# Fitting a minibinder to elongation factor 1-beta

How does a small helical protein grip a surface that is both greasy and acidic? This site on elongation factor 1-beta, from a Euryarchaeota archaeon, mixes exposed hydrophobic side chains with carboxylates and backbone polar groups. A binder has to cover the former while leaving the latter with water or a suitable partner.

Here a 92-residue minibinder is varied round by round, each variant being made from the running best and compared with it. All structures and binding outcomes come from computation, not from experiment.

Target sequence: MGSVAVTFRVMPDDPETDLERLKSRIRERLTGSLRDLREQPVAFGLTAILAVALVSDAEGGSDRLEETLAAIPGVGSVETIDVTLV

Starting binder: SPRVARQRRRHLRNAGKLRKFFRKVLKIENRKAGLSPGEAAEVMEEFEKEMDKIEEEIKTQPIEEAEKSFGNLGSRVDEMFLKKVAEIKARQ

Here is the predicted structure of the unmutated complex.
Amino acid sequence: MGSVAVTFRVMPDDPETDLERLKSRIRERLTGSLRDLREQPVAFGLTAILAVALVSDAEGGSDRLEETLAAIPGVGSVETIDVTLV
Amino acid sequence: SPRVARQRRRHLRNAGKLRKFFRKVLKIENRKAGLSPGEAAEVMEEFEKEMDKIEEEIKTQPIEEAEKSFGNLGSRVDEMFLKKVAEIKARQ
């Protein structure tokens, strides 16, 4: 009940990145917290990854998860695009 | 405000990463559009100018506007590219 669902938009660091491999890395790093992972078409026929994670409402939870995602090999940028109490 | 300053620094860092990413994307898109090396250079110059504007907006605007500039980065690059390519093609 004290959880927050956070949606991150993850862009690869290279337009030729293997997205299935990148999604696998995200699943590994967010084991237990990841609730949804899907592709979102963006400009130039490129694809972003949308990752929905359940984060405790402790202070800094979203920031720490964003940093975790940004450190994954193949991740270029991470943007928090939605935060919803659940 | 320390929180706002941290948010601004985060947006600037991510914008820099996206700048590198879109630079690679545009090199590919220039080739797909059949642009000559000179025409491709025109596109890349316009891209760097647009990115300079975006980064300046993130640095200097109120945080709400800075967030919009960061959030619209991809669409601004796309719109710049389509407009610039159309201008180049119209010169025939």
């Amino acid at each position: 009940m004290g959880s927050v669902a956070v949606t991150f938009r993850v862009m690869p660091d290279d337009p030729e990145t293997d997205l299935e491999r990148l999604k696998s890395r995200i699943r590994e790093r967010l084991t237990g917290s990841l609730r949804d992972l899907r592709e979102q078409p963006v400009a130039f026929g490129l694809t972003a990854i949308l990752a929905v994670a359940l984060v405790s409402d402790a202070e800094g939870g979203s920031d720490r998860l964003e940093e975790t995602l940004a450190a994954i090999p193949g991740v270029g940028s991470v943007e928090t695009i939605d935060v919803t109490l659940v | 405000s320390p929180r706002v300053a941290r948010q601004r620094r985060r947006h600037l860092r991510n914008a820099g990463k996206l700048r590198k990413f879109f630079r690679k994307v545009l090199k590919i898109e220039n080739r797909k559009a059949g642009l000559s090396p000179g025409e491709a250079a025109e596109v890349m110059e316009e891209f760097e100018k647009e990115m300079d504007k975006i980064e300046e907006e993130i640095k200097t605007q109120p945080i709400e506007e800075a967030e919009k500039s960061f959030g619209n980065l991809g669409s601004r690059v796309d719109e710049m590219f389509l407009k610039k390519v159309a201008e180049i093609k119209a010169r025939q």

## Round 1: F22V

Binder Phe22, on helix 1, rests against Phe44 in a target loop. Swapping it for valine is predicted to weaken binding. The variant cannot be placed reliably, but valine is plausibly too short to replace the ring.

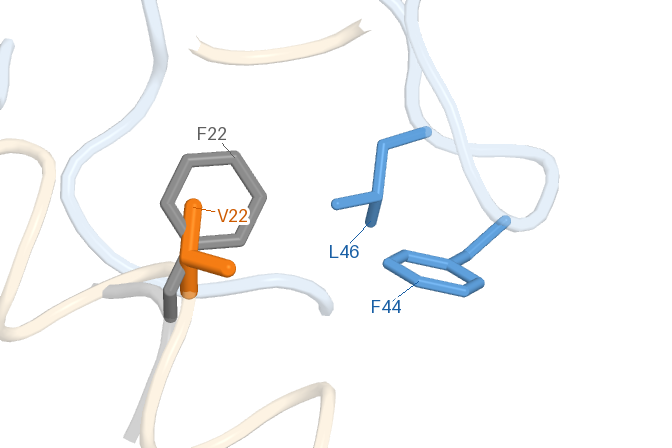
F22V beside target Phe44 and Leu46, with the old side chain gray, the new one orange and target residues blue. Throughout, dashed lines are the polar contacts of just the one model drawn; the description keeps to bonds found in a majority of the models.

## Round 2: K24E, L26F and F70Y

On binder helix 1, Lys24 pairs with target Asp14 and touches Pro15, while Leu26 meets target Phe44. On helix 3, Phe70 lies against target Glu79. Together, the mutations are computed to be strongly unfavorable, and the starting design stays.

No trustworthy pose emerges. Repulsion between the new glutamate and Asp14 is a reasonable suspect, though the three effects cannot be separated.

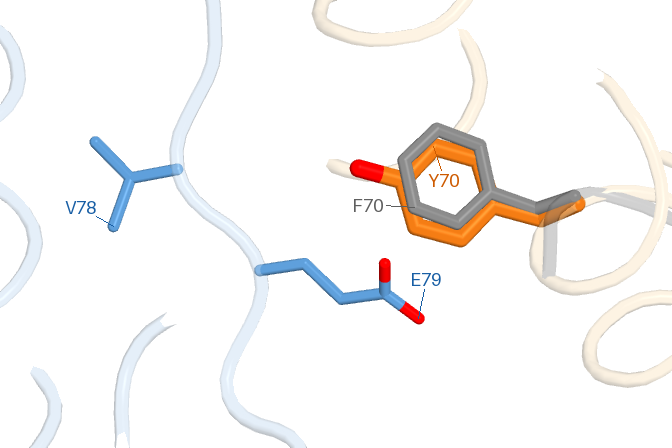
F70Y, overlaid on the earlier design's pose, near target Val78 and Glu79.

## Round 3: D78E

Binder Asp78, on helix 3, contacts target Ala43 and Phe44. Lengthening it to glutamate is predicted to strengthen binding greatly, giving a new running best.

Glu78 keeps both contacts and adds a hydrogen bond to the Phe44 backbone, while binder Phe22 now reaches Ala43. The extra methylene probably brings the carboxylate within reach of the backbone amide.

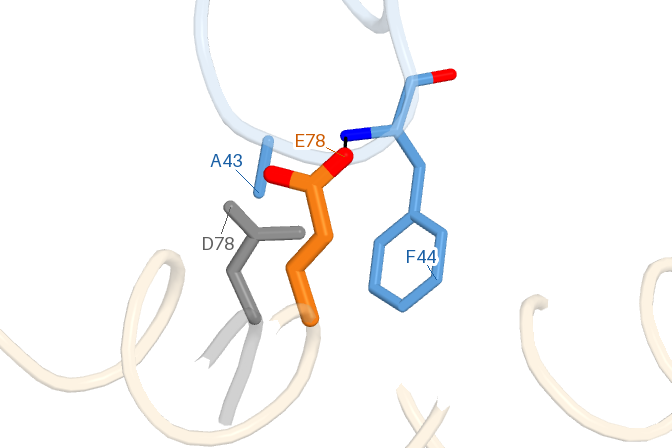
D78E with target Ala43 and Phe44.

## Round 4: K24G

Binder Lys24 now hydrogen-bonds to the backbone of target Asp13, besides meeting Asp14 and Pro15. With glycine, predicted binding is sharply reduced. Only a glancing contact with Pro15 survives. Losing the polar links likely matters, and glycine may also loosen the helix.

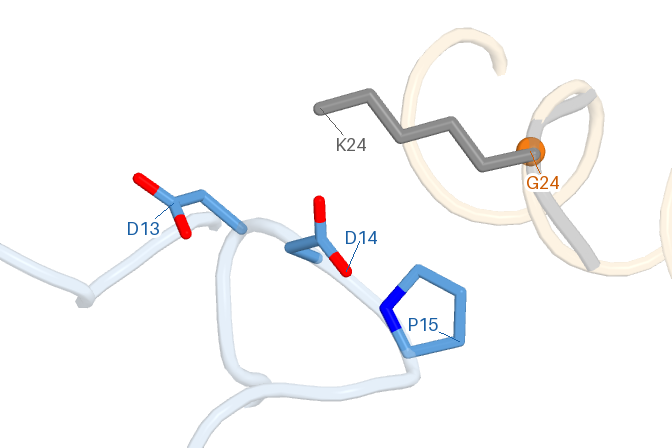
K24G beside target Asp13, Asp14 and Pro15.

## Round 5: F22Y

Binder Phe22, touching target Ala43 and Phe44, receives a hydroxyl group. The mutation is computed to be favorable and joins the running best. Tyr22 stays against Phe44 but gives up Ala43, so the contacts do not explain the gain.

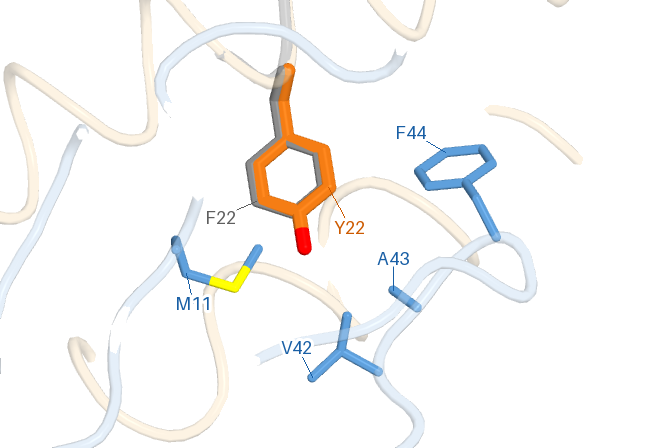
F22Y among target Met11, Val42, Ala43 and Phe44.

## Round 6: R10Y

Arg10, on binder helix 1, currently forms a salt bridge with target Asp63. Tyrosine leaves predicted binding about the same and is not kept.

Tyr10 hydrogen-bonds to target Glu66 and the Thr80 backbone. Elsewhere, binder Ile28 gains target Pro15, while binder Asn14 and Leu18 lose target Ser77. These gains and losses may cancel.

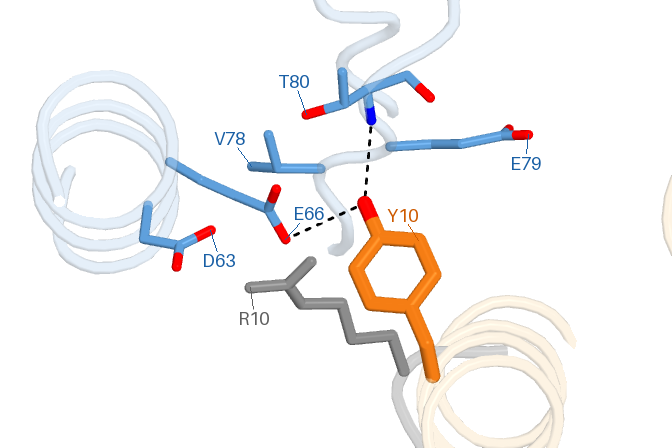
R10Y near target Asp63, Glu66 and Thr80.

## Round 7: E29I

Glu29, on binder helix 1, borders target Phe44. Isoleucine here is predicted to weaken binding. It still touches the ring, so the contacts offer no clear reason, but extra hydrophobicity is evidently not enough.

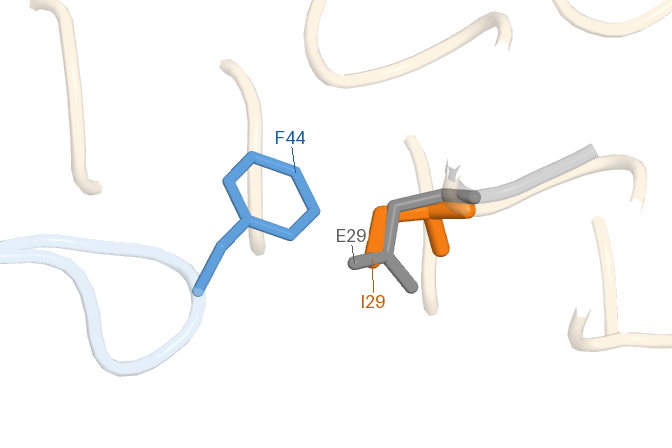
E29I beside target Phe44.

## Round 8: F81Y

Phe81, on binder helix 3, also leans on target Phe44. Predicted binding is essentially unchanged with tyrosine, so phenylalanine stays. The contact persists, suggesting that either aromatic ring serves.

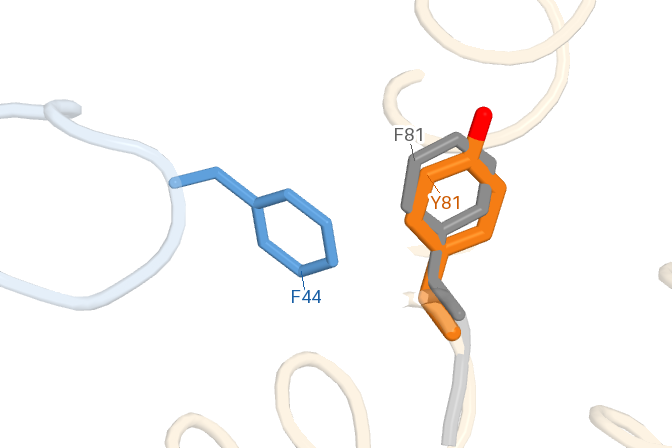
F81Y with target Phe44.

## Round 9: R10L

Leucine replaces binder Arg10, the partner of target Asp63. The change is computed to be neutral and is set aside. Leu10 has no lasting hold on the target, which implies that this salt bridge contributes little.

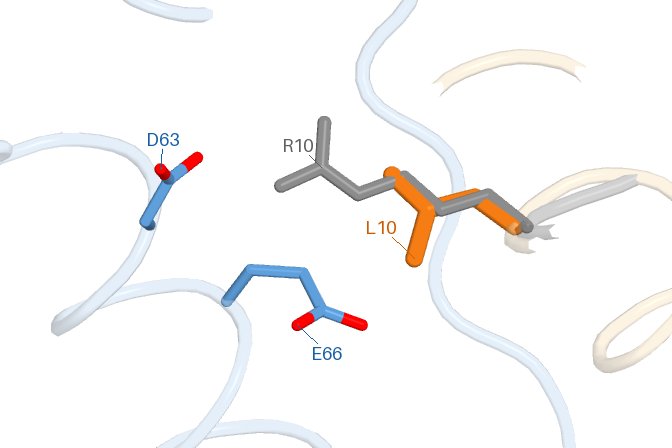
R10L near target Asp63 and Glu66.

## Round 10: R13N

Arg13, on binder helix 1, pairs with target Glu66. Asparagine makes little difference to predicted binding and is not adopted. It finds no steady partner. Exposed ion pairs often earn little because water competes for both charges, which may apply here.

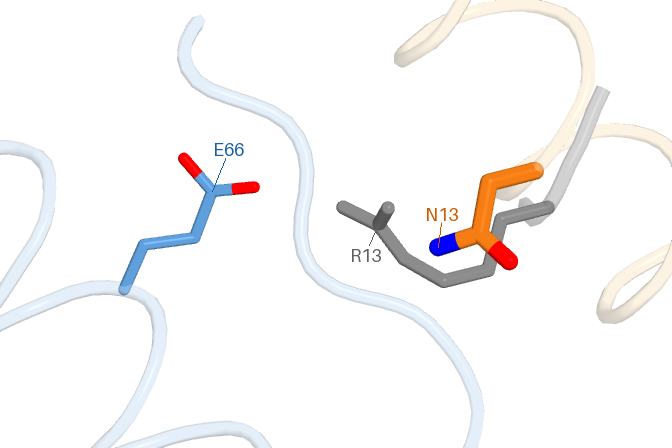
R13N near target Glu66.

## Round 11: F21V

Phe21, on binder helix 1, nestles among target Met11, Pro12, Asp13, Asp14, Pro15 and Leu46. Valine is predicted to weaken binding severely.

Val21 reaches only Asp13. Although binder Tyr22 picks up Leu46, binder Arg13 loses its salt bridge and Glu78 its backbone hydrogen bond. The large ring appears to help seat the wider interface.

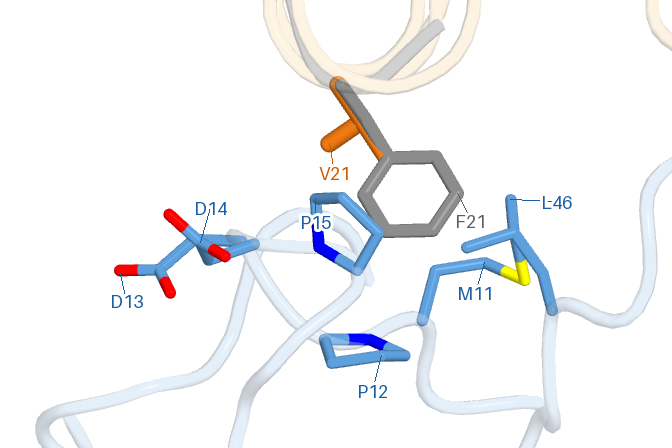
F21V among target Met11, Pro12, Asp13, Asp14, Pro15 and Leu46.

## Round 12: V77D

Val77, on binder helix 3, touches target Phe44. With aspartate, predicted binding holds level, and valine is retained. Asp77 still meets the ring, perhaps from an edge where its charge can stay in water.

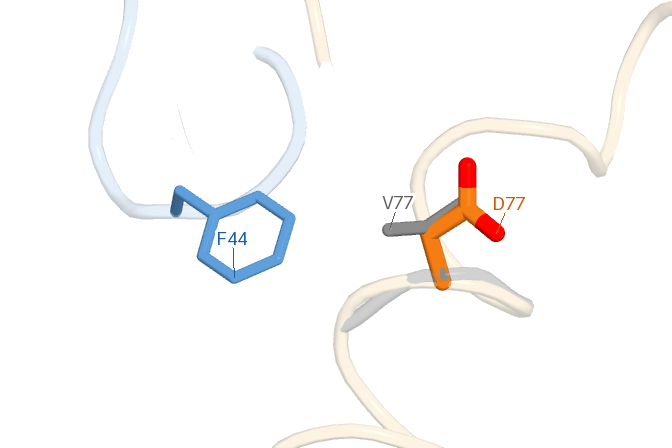
V77D beside target Phe44.

## Round 13: E29A

Binder Glu29, alongside target Phe44, is trimmed to alanine. This is computed to be unfavorable. Ala29 loses the contact, but isoleucine kept it and also fell behind, so glutamate's shape or polarity may matter too.

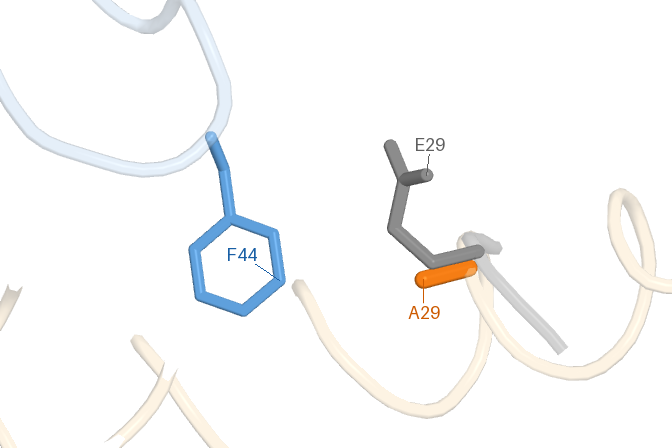
E29A near target Phe44.

## Round 14: E78K

Binder Glu78 touches target Ala43 and Phe44 and hydrogen-bonds to the latter's backbone. When lysine reverses the charge, predicted binding is reduced. Lys78 keeps both neighbors but cannot accept the hydrogen bond, a possible source of the penalty.

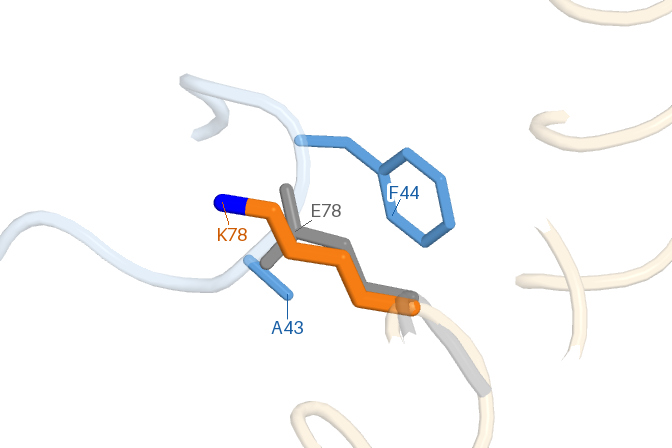
E78K with target Ala43 and Phe44.

## Round 15: R10K, S69I and F70M

Binder Arg10 pairs with target Asp63. On binder helix 3, Ser69 has no regular target partner and Phe70 contacts target Glu79. The combination is predicted to strengthen binding, and all three mutations enter the running best.

Lys10 bridges both Asp63 and Glu66 of the target, while binder Arg13 lets go of Glu66. Ile69 remains out of steady contact. Met70 keeps Glu79, which binder Asn14 now touches too. The double salt bridge could help, but no single mutation can be credited.

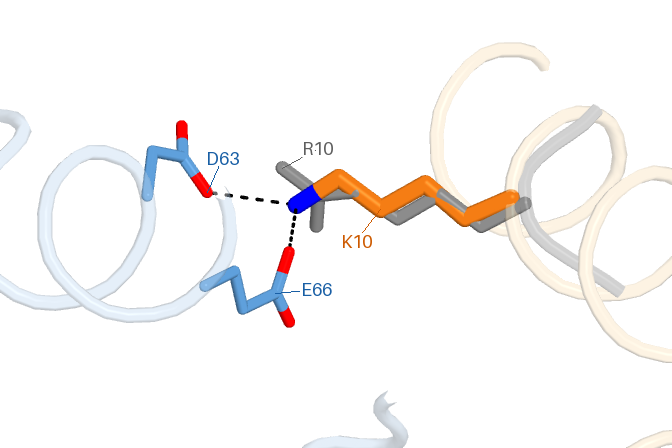
R10K with target Asp63 and Glu66.

## Round 16: Y22A

Binder Tyr22 sits against target Phe44. Cutting it to alanine is computed to be unfavorable.

That contact disappears, and binder Asn14, Ile28 and Met70 lose target Ser77, Glu16 and Glu79, respectively, though binder Phe21 gains target Asp13. Taken with F22V, this suggests the position needs an aromatic ring's reach.

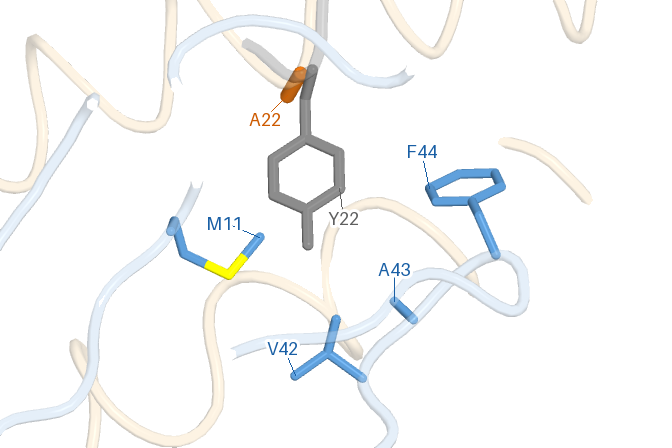
Y22A among target Met11, Val42, Ala43 and Phe44.

## Round 17: N14E, V25L and G74A

On binder helix 1, Asn14 touches target Ser77 and Glu79 and hydrogen-bonds to the Val78 backbone, while Val25 meets target Pro15, Phe44 and Leu46. Gly74, on helix 3, grazes target Ala43 and Phe44. Predicted binding is reduced for the triple mutant.

Those contacts persist, and Glu14 also rests against Val78. An acid beside Glu79, or crowding by the larger side chains, might be responsible, but the cause is unresolved.

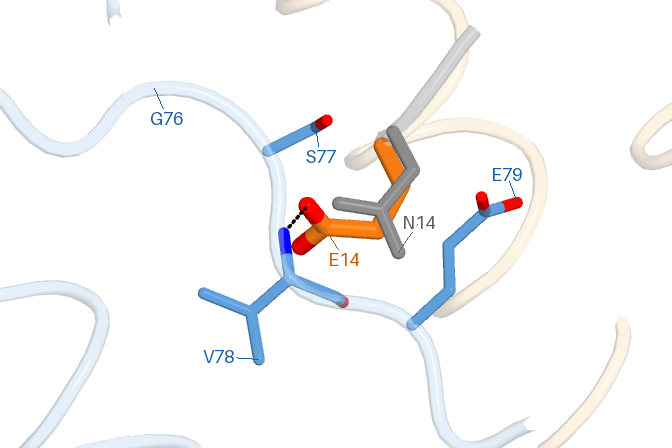
N14E along target Gly76, Ser77, Val78 and Glu79.

## Round 18: E78K

In the updated running best, binder Glu78 still engages target Ala43 and Phe44, backbone included. This time lysine is computed to be roughly neutral, and glutamate stays. The hydrogen bond is lost just as in round 14, so its worth seems uncertain or dependent on the surrounding sequence.

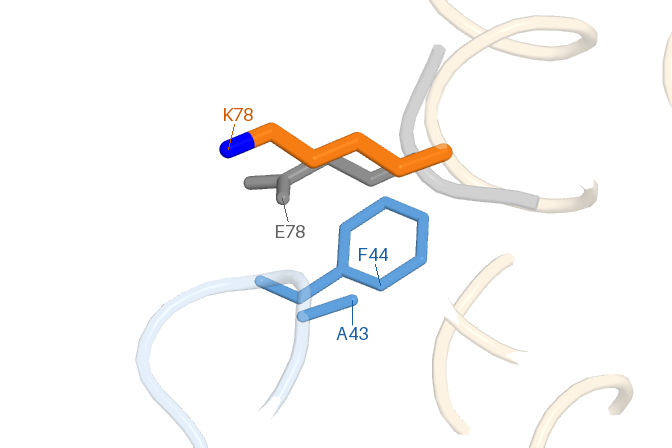
E78K beside target Ala43 and Phe44.

## Round 19: V25T

Binder Val25 lies among target Pro15, Phe44 and Leu46. Threonine leaves predicted binding practically unchanged and is not carried forward. It keeps the same neighbors, probably because it shares valine's branched shape.

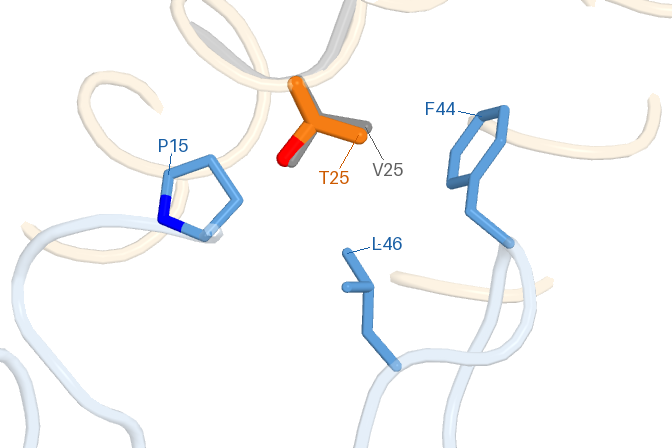
V25T among target Pro15, Phe44 and Leu46.

## The final design: R10K, F22Y, S69I, F70M and D78E

The best design overall comes from round 15. Its interface is confidently modelled, and predicted binding is greatly improved over the start.

Final binder: SPRVARQRRKHLRNAGKLRKFYRKVLKIENRKAGLSPGEAAEVMEEFEKEMDKIEEEIKTQPIEEAEKIMGNLGSRVEEMFLKKVAEIKARQ

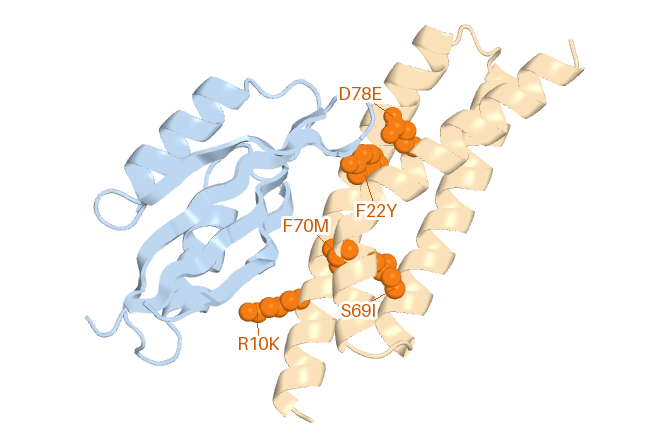
The final complex, with the target pale blue, the binder pale orange and side chains that differ from the start as orange spheres.

## What this target wants

The predictions favor a binder that surrounds target Phe44 from helices 1 and 3 and also holds the target loop from Asp13 to Pro15. On the binder, that means a large ring at position 21, an aromatic residue at 22 (preferably tyrosine), and lysine at 24 to meet target Asp14. Glutamate is preferred at binder position 29. At 78 it far outperforms aspartate, though its edge over lysine is inconsistent.

Binder positions 10, 13, 77 and 81 tolerate the substitutions tried, and 25 accepts threonine. Lys10, Ile69 and Met70 are supported only as a set.

The computed results argue against shrinking the rings at 21 and 22, stripping the side chain from 24, or putting isoleucine or alanine at 29.